Researcher: Which surface does the binder cover on this ACT domain-containing protein from Oligoflexus?
The target is: MLYHAEILARDEEGVMERILRVFRHRGYSTRTLRATCDQEQNLIHIEIEGDSERPLSQLSLQIEKLCEVIEVTVGSLPAVLPKFESRGLNQVMRRPVYASSSRG
The starting minibinder, 91 residues long, is: MKKFTAPIIFEDGDEVSFVFFVSWRKSGGKETYDIKFASDDKAFEKFKKRIKEAGISVEKLKNQGITMARDYIESPSIAKFIKRILDALLD

The two are predicted to dock like this:
Amino acid sequence: MLYHAEILARDEEGVMERILRVFRHRGYSTRTLRATCDQEQNLIHIEIEGDSERPLSQLSLQIEKLCEVIEVTVGSLPAVLPKFESRGLNQVMRRPVYASSSRG
Amino acid sequence: MKKFTAPIIFEDGDEVSFVFFVSWRKSGGKETYDIKFASDDKAFEKFKKRIKEAGISVEKLKNQGITMARDYIESPSIAKFIKRILDALLD
């Protein structure tokens, strides 16, 4: 089941890492991550998309327990694989320093 | 986005990689990091399992990932962010 999570939290030391560990340790895989750090308000906005067979309500309950977390929204997504499957990603990137066989 | 690859070749010749794409932008006092993991969940779980079985240092993997980011990305902020992500994902 594809899911989306949106988290607003105070940007205290280690908060993003703790949030990501909750996802990983509880069986919620991470496919994409967007983190927006607002230096003026000392806030971090985290958007995660991933896949899990676990109930989404358990995820939100665990994230809400973190003292830095202000707001959590979790929902299922349609089973649509990445429309941005990276077919254009390698074309816009500079060559990686440590090349792999998958250089675009 | 920029591609980052951390390949590990084990003593039995098996190779696993952790591959991700990163972009970074700064606008109006906000910094936004986008990360897409190129490996599927099964490949990532195989990577984690092989790392644990081999006893490979998490710090070595974090440093390898940071070196790759620094060599390709001109911003120290991106390198620090990648290290934070690797710490969370490999723990």
């Amino acid at each position: 089941m594809l899911y989306h999570a949106e988290i607003l939290a105070r940007d205290e030391e280690g908060v993003m890492e703790r949030i990501l560990r909750v996802f990983r340790h509880r069986g919620y895989s991470t496919r994409t991550l967007r983190a927006t750090c607002d230096q003026e308000q000392n806030l971090i906005h985290i958007e995660i998309e991933g896949d899990s067979e676990r109930p989404l309500s358990q995820l939100s309950l665990q994230i809400e327990k973190l003292c830095e977390v202000i707001e959590v929204t979790v929902g299922s997504l349609p089973a649509v694989l990445p429309k941005f499957e990276s077919r254009g990603l390698n074309q816009v990137m500079r060559r990686p320093v440590y090349a792999s066989s998958s250089r675009g | 986005m920029k591609k980052f690859t951390a390949p590990i070749i084990f003593e039995d010749g098996d190779e696993v990689s952790f591959v991700f794409f990163v972009s970074w932008r700064k606008s109006g006092g906000k910094e936004t990091y986008d990360i897409k993991f190129a490996s599927d969940d099964k490949a990532f779980e195989k990577f984690k399992k092989r790392i644990k079985e081999a006893g490979i240092s998490v710090e070595k993997l974090k440093n390898q990932g940071i070196t790759m980011a620094r060599d390709y990305i001109e911003s120290p902020s991106i390198a620090k962010f990648i290290k934070r992500i690797l710490d969370a994902l490999l723990d």

Modeller: It covers an exposed strand edge and a neighbouring helix. The binder's third strand pairs antiparallel with target residues Arg31 to Cys37, while its third helix lies over target Met16, Glu17, Leu20 and Arg21. All structures and effects described here are computed by prediction, and none is measured.

Researcher: The first trial is Gly29Asn, in a binder loop where the glycine makes a backbone hydrogen bond with target Gln39. What happens?

Modeller: The variant is predicted to bind more tightly and becomes the best design so far. Asn29 keeps that bond and also packs against target Glu40 and hydrogen-bonds to it. An amide suits an acidic neighbour and may anchor the loop, though the binder also shifts and other contacts change.

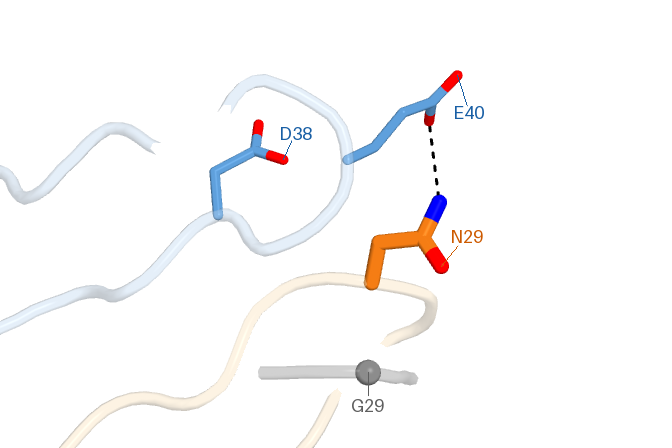
Gly29Asn near target Asp38 and Glu40, with the old residue in gray, the new one in orange and the target in blue. Only one of the repeated predictions is pictured each time, with dashes for its possible hydrogen bonds; the text goes by what most predictions agree on, which may be fewer bonds.

Researcher: Binder Glu31 pairs through its backbone with target Cys37 and hydrogen-bonds to target Gln39. What does Glu31Tyr do?

Modeller: Predicted binding is about the same, so Glu31 stays. The tyrosine preserves the backbone pairing and rests against Gln39, perhaps making up in packing for the lost hydrogen bond.

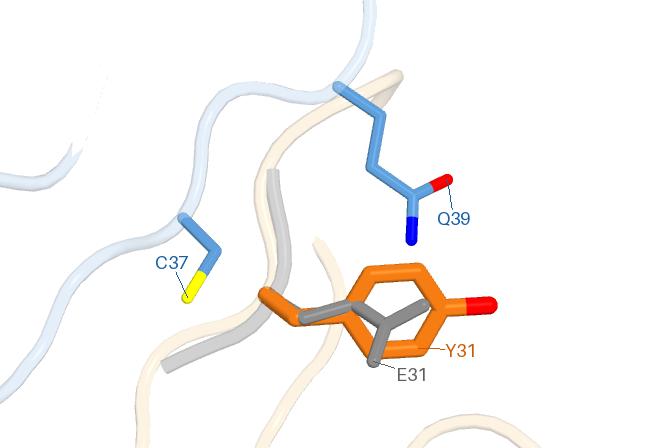
Glu31Tyr with target Cys37 and Gln39.

Researcher: And Phe44Glu, in the binder's first helix, where the ring lies against target Arg24?

Modeller: There is no clear change in predicted binding, and Phe44 is kept. Glu44 forms a salt bridge with Arg24, but binder Asp41 loses its own bridge to that arginine, so one charge pair may simply replace another.

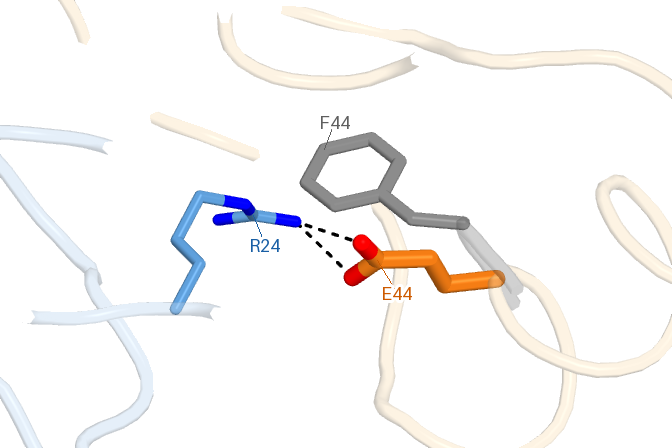
Phe44Glu beside target Arg24.

Researcher: Lys30 of the binder's pairing strand lies against target Thr36 and Asp38. How does Lys30Ile fare?

Modeller: It is predicted to bind about as tightly as the best design so far, which stands. Ile30 retains only the Asp38 contact, and in the shifted pose binder Thr32 loses its hydrogen bond to Thr36. Those losses carry no evident cost here.

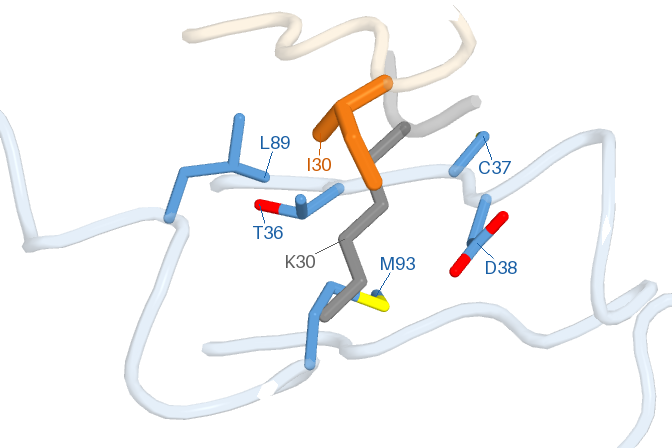
Lys30Ile with target Thr36, Cys37, Asp38, Leu89 and Met93.

Researcher: What about Tyr72Ile, in the binder's second helix? The tyrosine rests on target Met93.

Modeller: This design is predicted to bind much more tightly and is carried forward. Ile72 has no lasting contact with the target, the binder moves, and its Tyr33 leaves target Cys37. The contacts do not explain the gain. Possibly the smaller side chain lets the binder settle more comfortably.

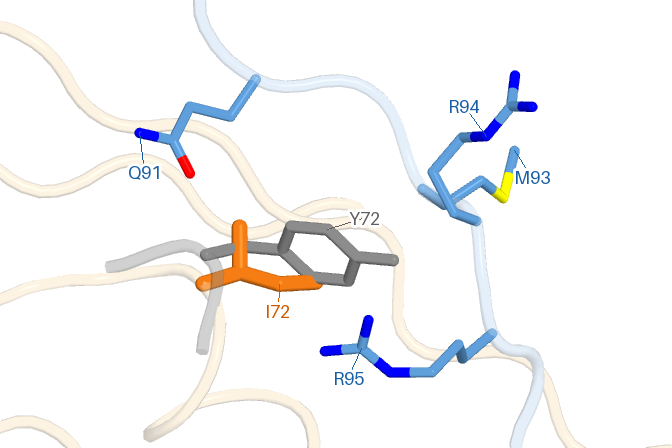
Tyr72Ile near target Gln91, Met93, Arg94 and Arg95.

Researcher: Lys60, in that same helix, has no persistent target contact. What comes of reversing its charge with Lys60Asp?

Modeller: Predicted affinity is essentially unchanged, and the lysine remains. Asp60 also stays clear of the target. As the pose moves, binder Phe4, Phe18 and Leu86 meet target Tyr98 while binder Asn29 loses its backbone bond to target Gln39, changes that may offset each other.

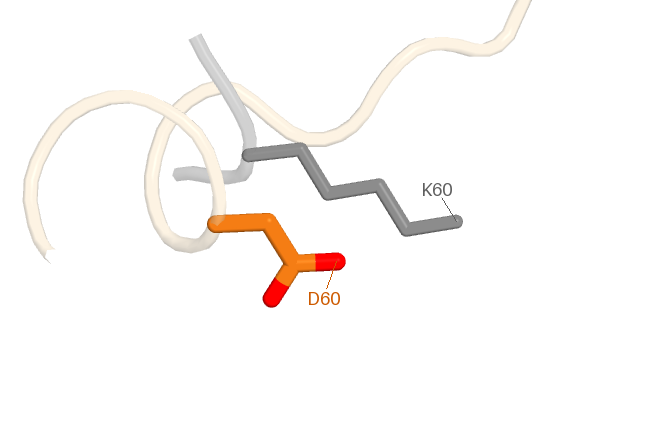
Lys60Asp, with no target residue close enough to be drawn.

Researcher: The next trial is Phe10Ile/Phe44Leu/Ala88Leu. Binder Phe10 has no regular target contact, Phe44 now just grazes target Arg24, and Ala88 sits on target Glu17 and Leu20. What is the result?

Modeller: The combination is predicted to bind far more weakly and is dropped. Ile10 reaches target Ala99, Leu44 still grazes Arg24, and Leu88 presses on target Leu20, Arg21 and Arg24. Binder Arg84 loses a salt bridge to target Asp11, and binder Ile85 leaves target Met16. A bulkier residue at 88 may pry the helices apart, but the three substitutions cannot be separated.

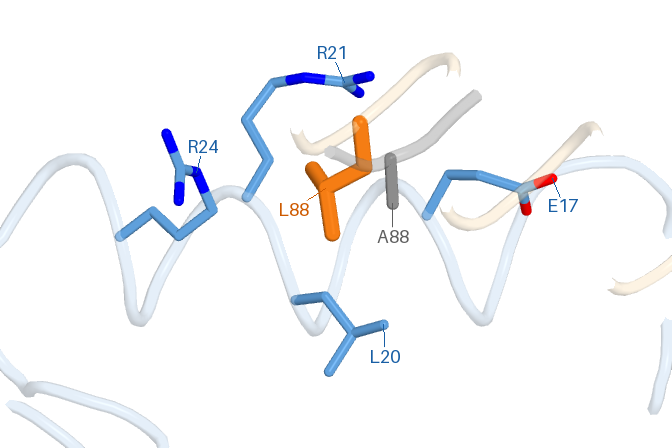
Ala88Leu with target Glu17, Leu20, Arg21 and Arg24.

Researcher: How about Asn29Gly/Lys30Arg/Lys36Leu? Asn29 holds target Gln39 and Glu40, Lys30 lies on target Thr36 and Asp38, and Lys36 brushes target Arg31 and Thr32.

Modeller: Much weaker binding is predicted, so none is kept. Arg30 adds a salt bridge to Asp38 and Leu36 meets target Phe84, but Gly29 gives up Glu40, and binder Glu31 loses its hydrogen bond to Gln39. Undoing the helpful asparagine probably contributes, although the other two substitutions may share the cost.

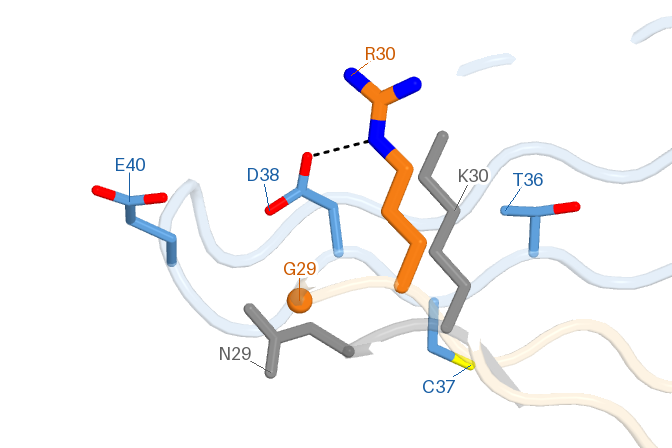
Asn29Gly and Lys30Arg with target Thr36, Cys37, Asp38 and Glu40.

Researcher: In Lys3Glu/Tyr33Phe/Ile56Val, the lysine barely reaches target Asn90, the tyrosine pairs through its backbone with target Ala35, and the isoleucine lies on target Ser100 and Ser101. Where does that lead?

Modeller: It is predicted to bind more tightly, and all three substitutions enter the best design so far. Phe33 keeps the pairing and packs against target Cys37, a fitting partner for a nonpolar ring. Glu3 makes no stable contact, and Val56 only skims the two serines and target Arg103. The Cys37 packing is a plausible cause, but no trial isolates it.

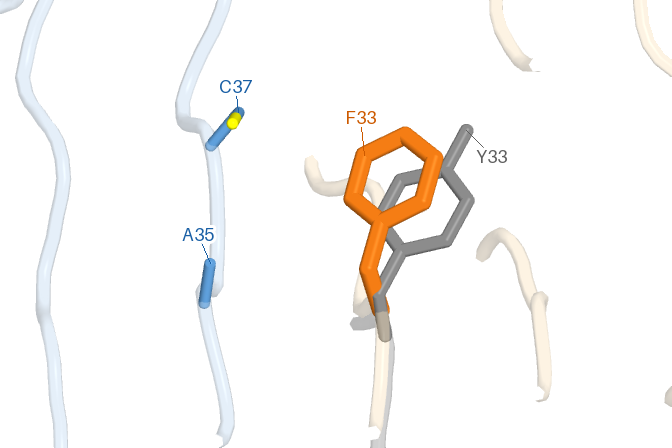
Tyr33Phe with target Ala35 and Cys37.

Researcher: What does Pro7Gln/Ile9Leu/Asp34Trp give? Binder Pro7 rests on target Val92, Ile9 lightly touches target Arg95 and Tyr98, and Asp34 packs and forms a salt bridge with target Arg34.

Modeller: Predicted binding weakens sharply, and the set is rejected. Gln7 lies on target Met93 instead, and Leu9 just brushes Tyr98. Trp34 still packs against Arg34 but cannot balance its charge. Losing that salt bridge in the middle of the paired strand may matter, though the pose moves and the other substitutions could also be responsible.

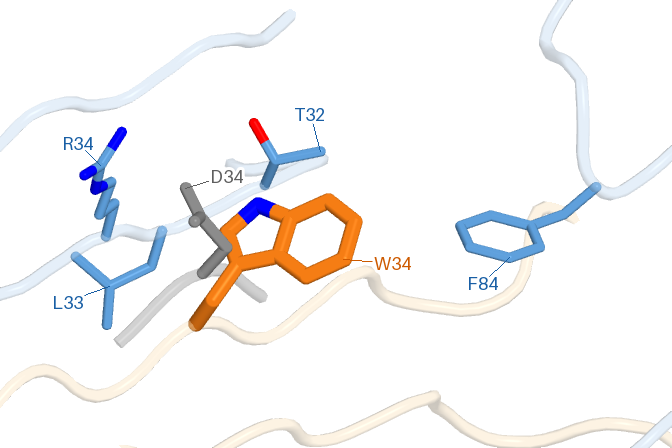
Asp34Trp with target Thr32, Leu33, Arg34 and Phe84.

Researcher: And Lys48Arg/Ala88Gly/Leu89Ile? Lys48 has no consistent target contact, Ala88 sits on target Glu17 and Leu20, and binder Leu89 grazes target Arg24.

Modeller: This variant is predicted to bind much more weakly and is set aside. Ile89 gains a backbone hydrogen bond to Arg24, but Arg48 brings a positive charge close to that same arginine. Gly88 hardly touches the target helix, and glycine tends to destabilize helices. Repulsion and looser packing are both possible causes.

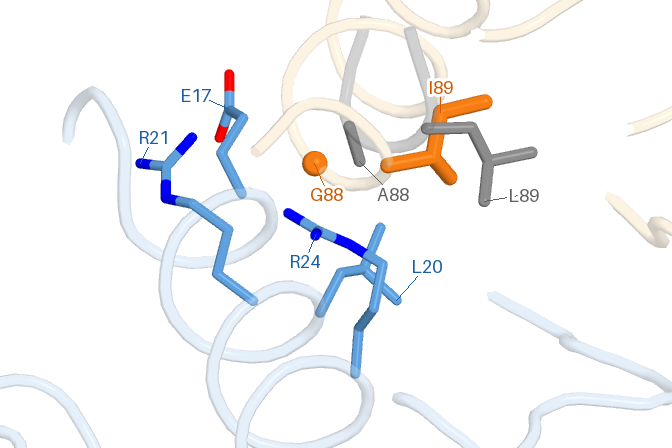
Ala88Gly and Leu89Ile with target Glu17, Leu20, Arg21 and Arg24.

Researcher: Lys60 still has no firm target contact. What does Lys60Asp do in the present design?

Modeller: Again the prediction shows no real difference, and Lys60 stays. The pose shifts, but the aspartate finds no steady partner, which probably explains why either charge is tolerated.

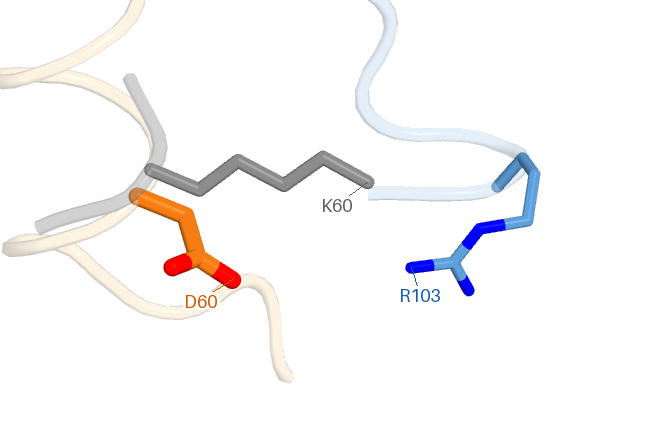
Lys60Asp with target Arg103.

Researcher: Consider Lys30Ile/Glu31Asp/Leu61Val. Lys30 lies on target Thr36 and Asp38, Glu31 bonds to target Cys37 and Gln39, and Leu61 has no sustained target contact. How does it compare?

Modeller: It is predicted to bind far more weakly and is not adopted. Asp31 keeps both bonds and Val61 stays off the target, but Ile30 loses Thr36, as does the hydrogen bond from binder Thr32. Binder Pro7 gains contacts with target Arg94, Pro96 and Val97 as the pose changes. This end of the strand may be disturbed, although this trial alone cannot assign the cause.

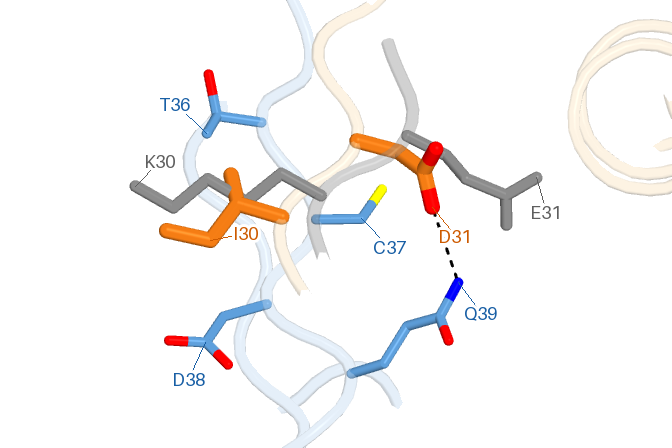
Glu31Asp and Lys30Ile with target Thr36, Cys37, Asp38 and Gln39.

Researcher: What of Phe21Leu/Lys60Asp/Thr67Glu? Phe21, on the binder's second strand, packs against target Leu89, while the other two make no steady target contact.

Modeller: A large loss of affinity is predicted, so these are discarded. Leu21 scarcely reaches Leu89, and Asp60 and Glu67 remain without target partners. New salt bridges, from binder Glu45 to target Arg24 and binder Asp91 to target Arg21, do not compensate. Lys60Asp alone is neutral, so suspicion falls on the lost aromatic packing or on Thr67Glu.

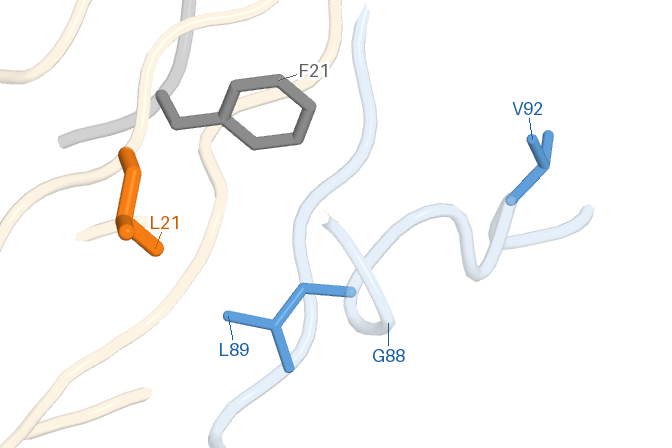
Phe21Leu with target Gly88, Leu89 and Val92.

Researcher: What happens with Glu31Asp alone, given the glutamate's bonds to target Cys37 and Gln39?

Modeller: It is predicted to bind much more weakly, and Glu31 is retained. Both bonds survive, so the contacts do not account for the drop, although the pose shifts. Aspartate is less suited to strands than glutamate or the tyrosine tolerated earlier, and may strain the pairing.

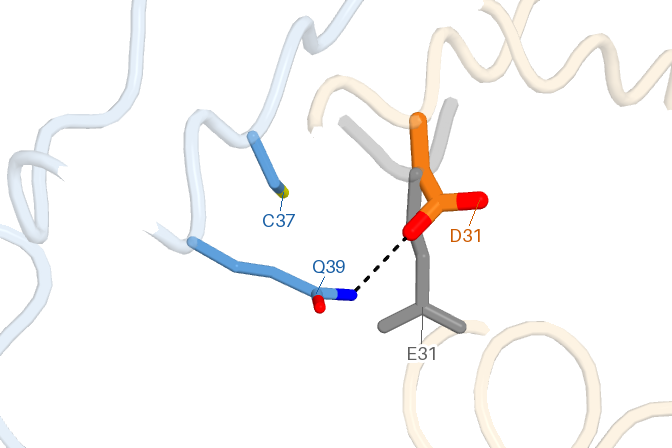
Glu31Asp with target Cys37 and Gln39.

Researcher: And Lys30Ile alone in this design, where the lysine lies on target Thr36 and Asp38?

Modeller: This time much weaker binding is predicted, and Lys30 stays. Ile30 again touches only Asp38, but now the shift also takes binder Phe33 off target Cys37. Since the same substitution is neutral in an earlier design, its cost seems to depend on the surrounding sequence and pose.

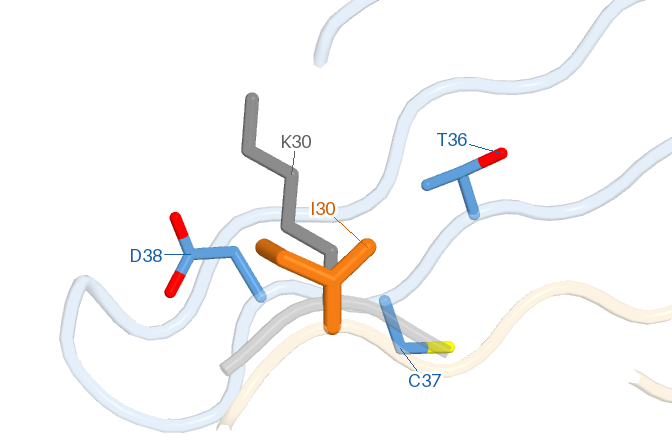
Lys30Ile with target Thr36, Cys37 and Asp38.

Researcher: Binder Lys36 makes glancing contact with target Arg31, Thr32, Glu85 and Ser86. What does Lys36Met do?

Modeller: Predicted binding stays about level, and the lysine is kept. Met36 packs against target Thr32 and Met93, and in the shifted pose binder Asp41 hydrogen-bonds to target Ser29. These added contacts bring no evident benefit.

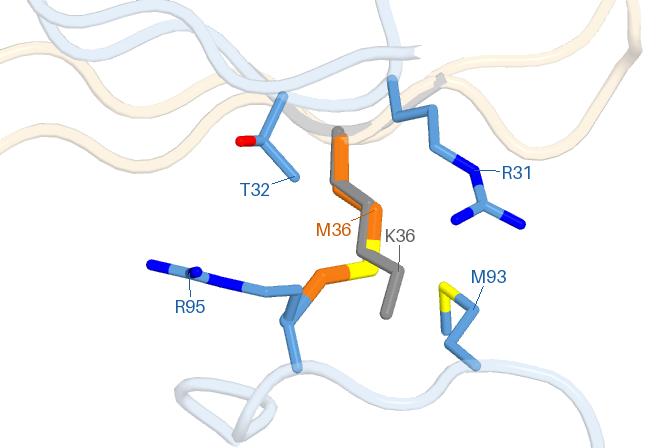
Lys36Met with target Arg31, Thr32, Met93 and Arg95, with the old binder laid onto the new pose.

Researcher: Which design is best overall?

Modeller: The one carrying Lys3Glu/Gly29Asn/Tyr33Phe/Ile56Val/Tyr72Ile. It is predicted to bind much more tightly than the starting design, with a confidently modelled interface.
Its sequence is: MKEFTAPIIFEDGDEVSFVFFVSWRKSGNKETFDIKFASDDKAFEKFKKRIKEAGVSVEKLKNQGITMARDIIESPSIAKFIKRILDALLD

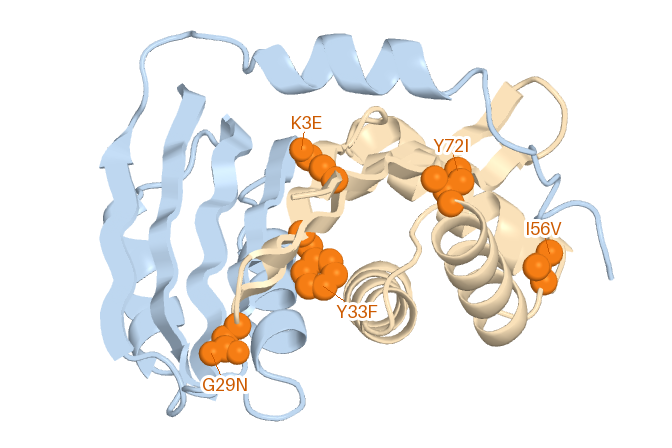
The whole final complex, with the target in pale blue, the binder in pale orange and side chains that differ from the start as orange spheres.

Researcher: What does this target want from a binder?

Modeller: The predictions favor a strand whose backbone pairs, at binder positions 31, 33, 35 and 37, with target Cys37, Ala35, Leu33 and Arg31. Around it they favor Asn29 hydrogen-bonding to target Glu40, a long Lys30 across target Thr36 and Asp38, and Glu31 beside target Gln39. Isoleucine at 72 gives the largest predicted gain, without steadily touching the target.

Against the target helix, binder Phe81 and Ile85 cover Met16, and binder Arg84 forms salt bridges with Asp11 and Glu17, though none is varied. Grouped substitutions give more tentative support to a nonpolar ring at binder position 33 against target Cys37, an acid at 34 facing target Arg34, an aromatic at 21 on target Leu89, and a small alanine at 88.

The predictions argue against aspartate at 31, isoleucine at 30 in the final design and, less certainly, leucine or glycine at 88. They also caution against assuming that an extra contact or salt bridge means a better binder.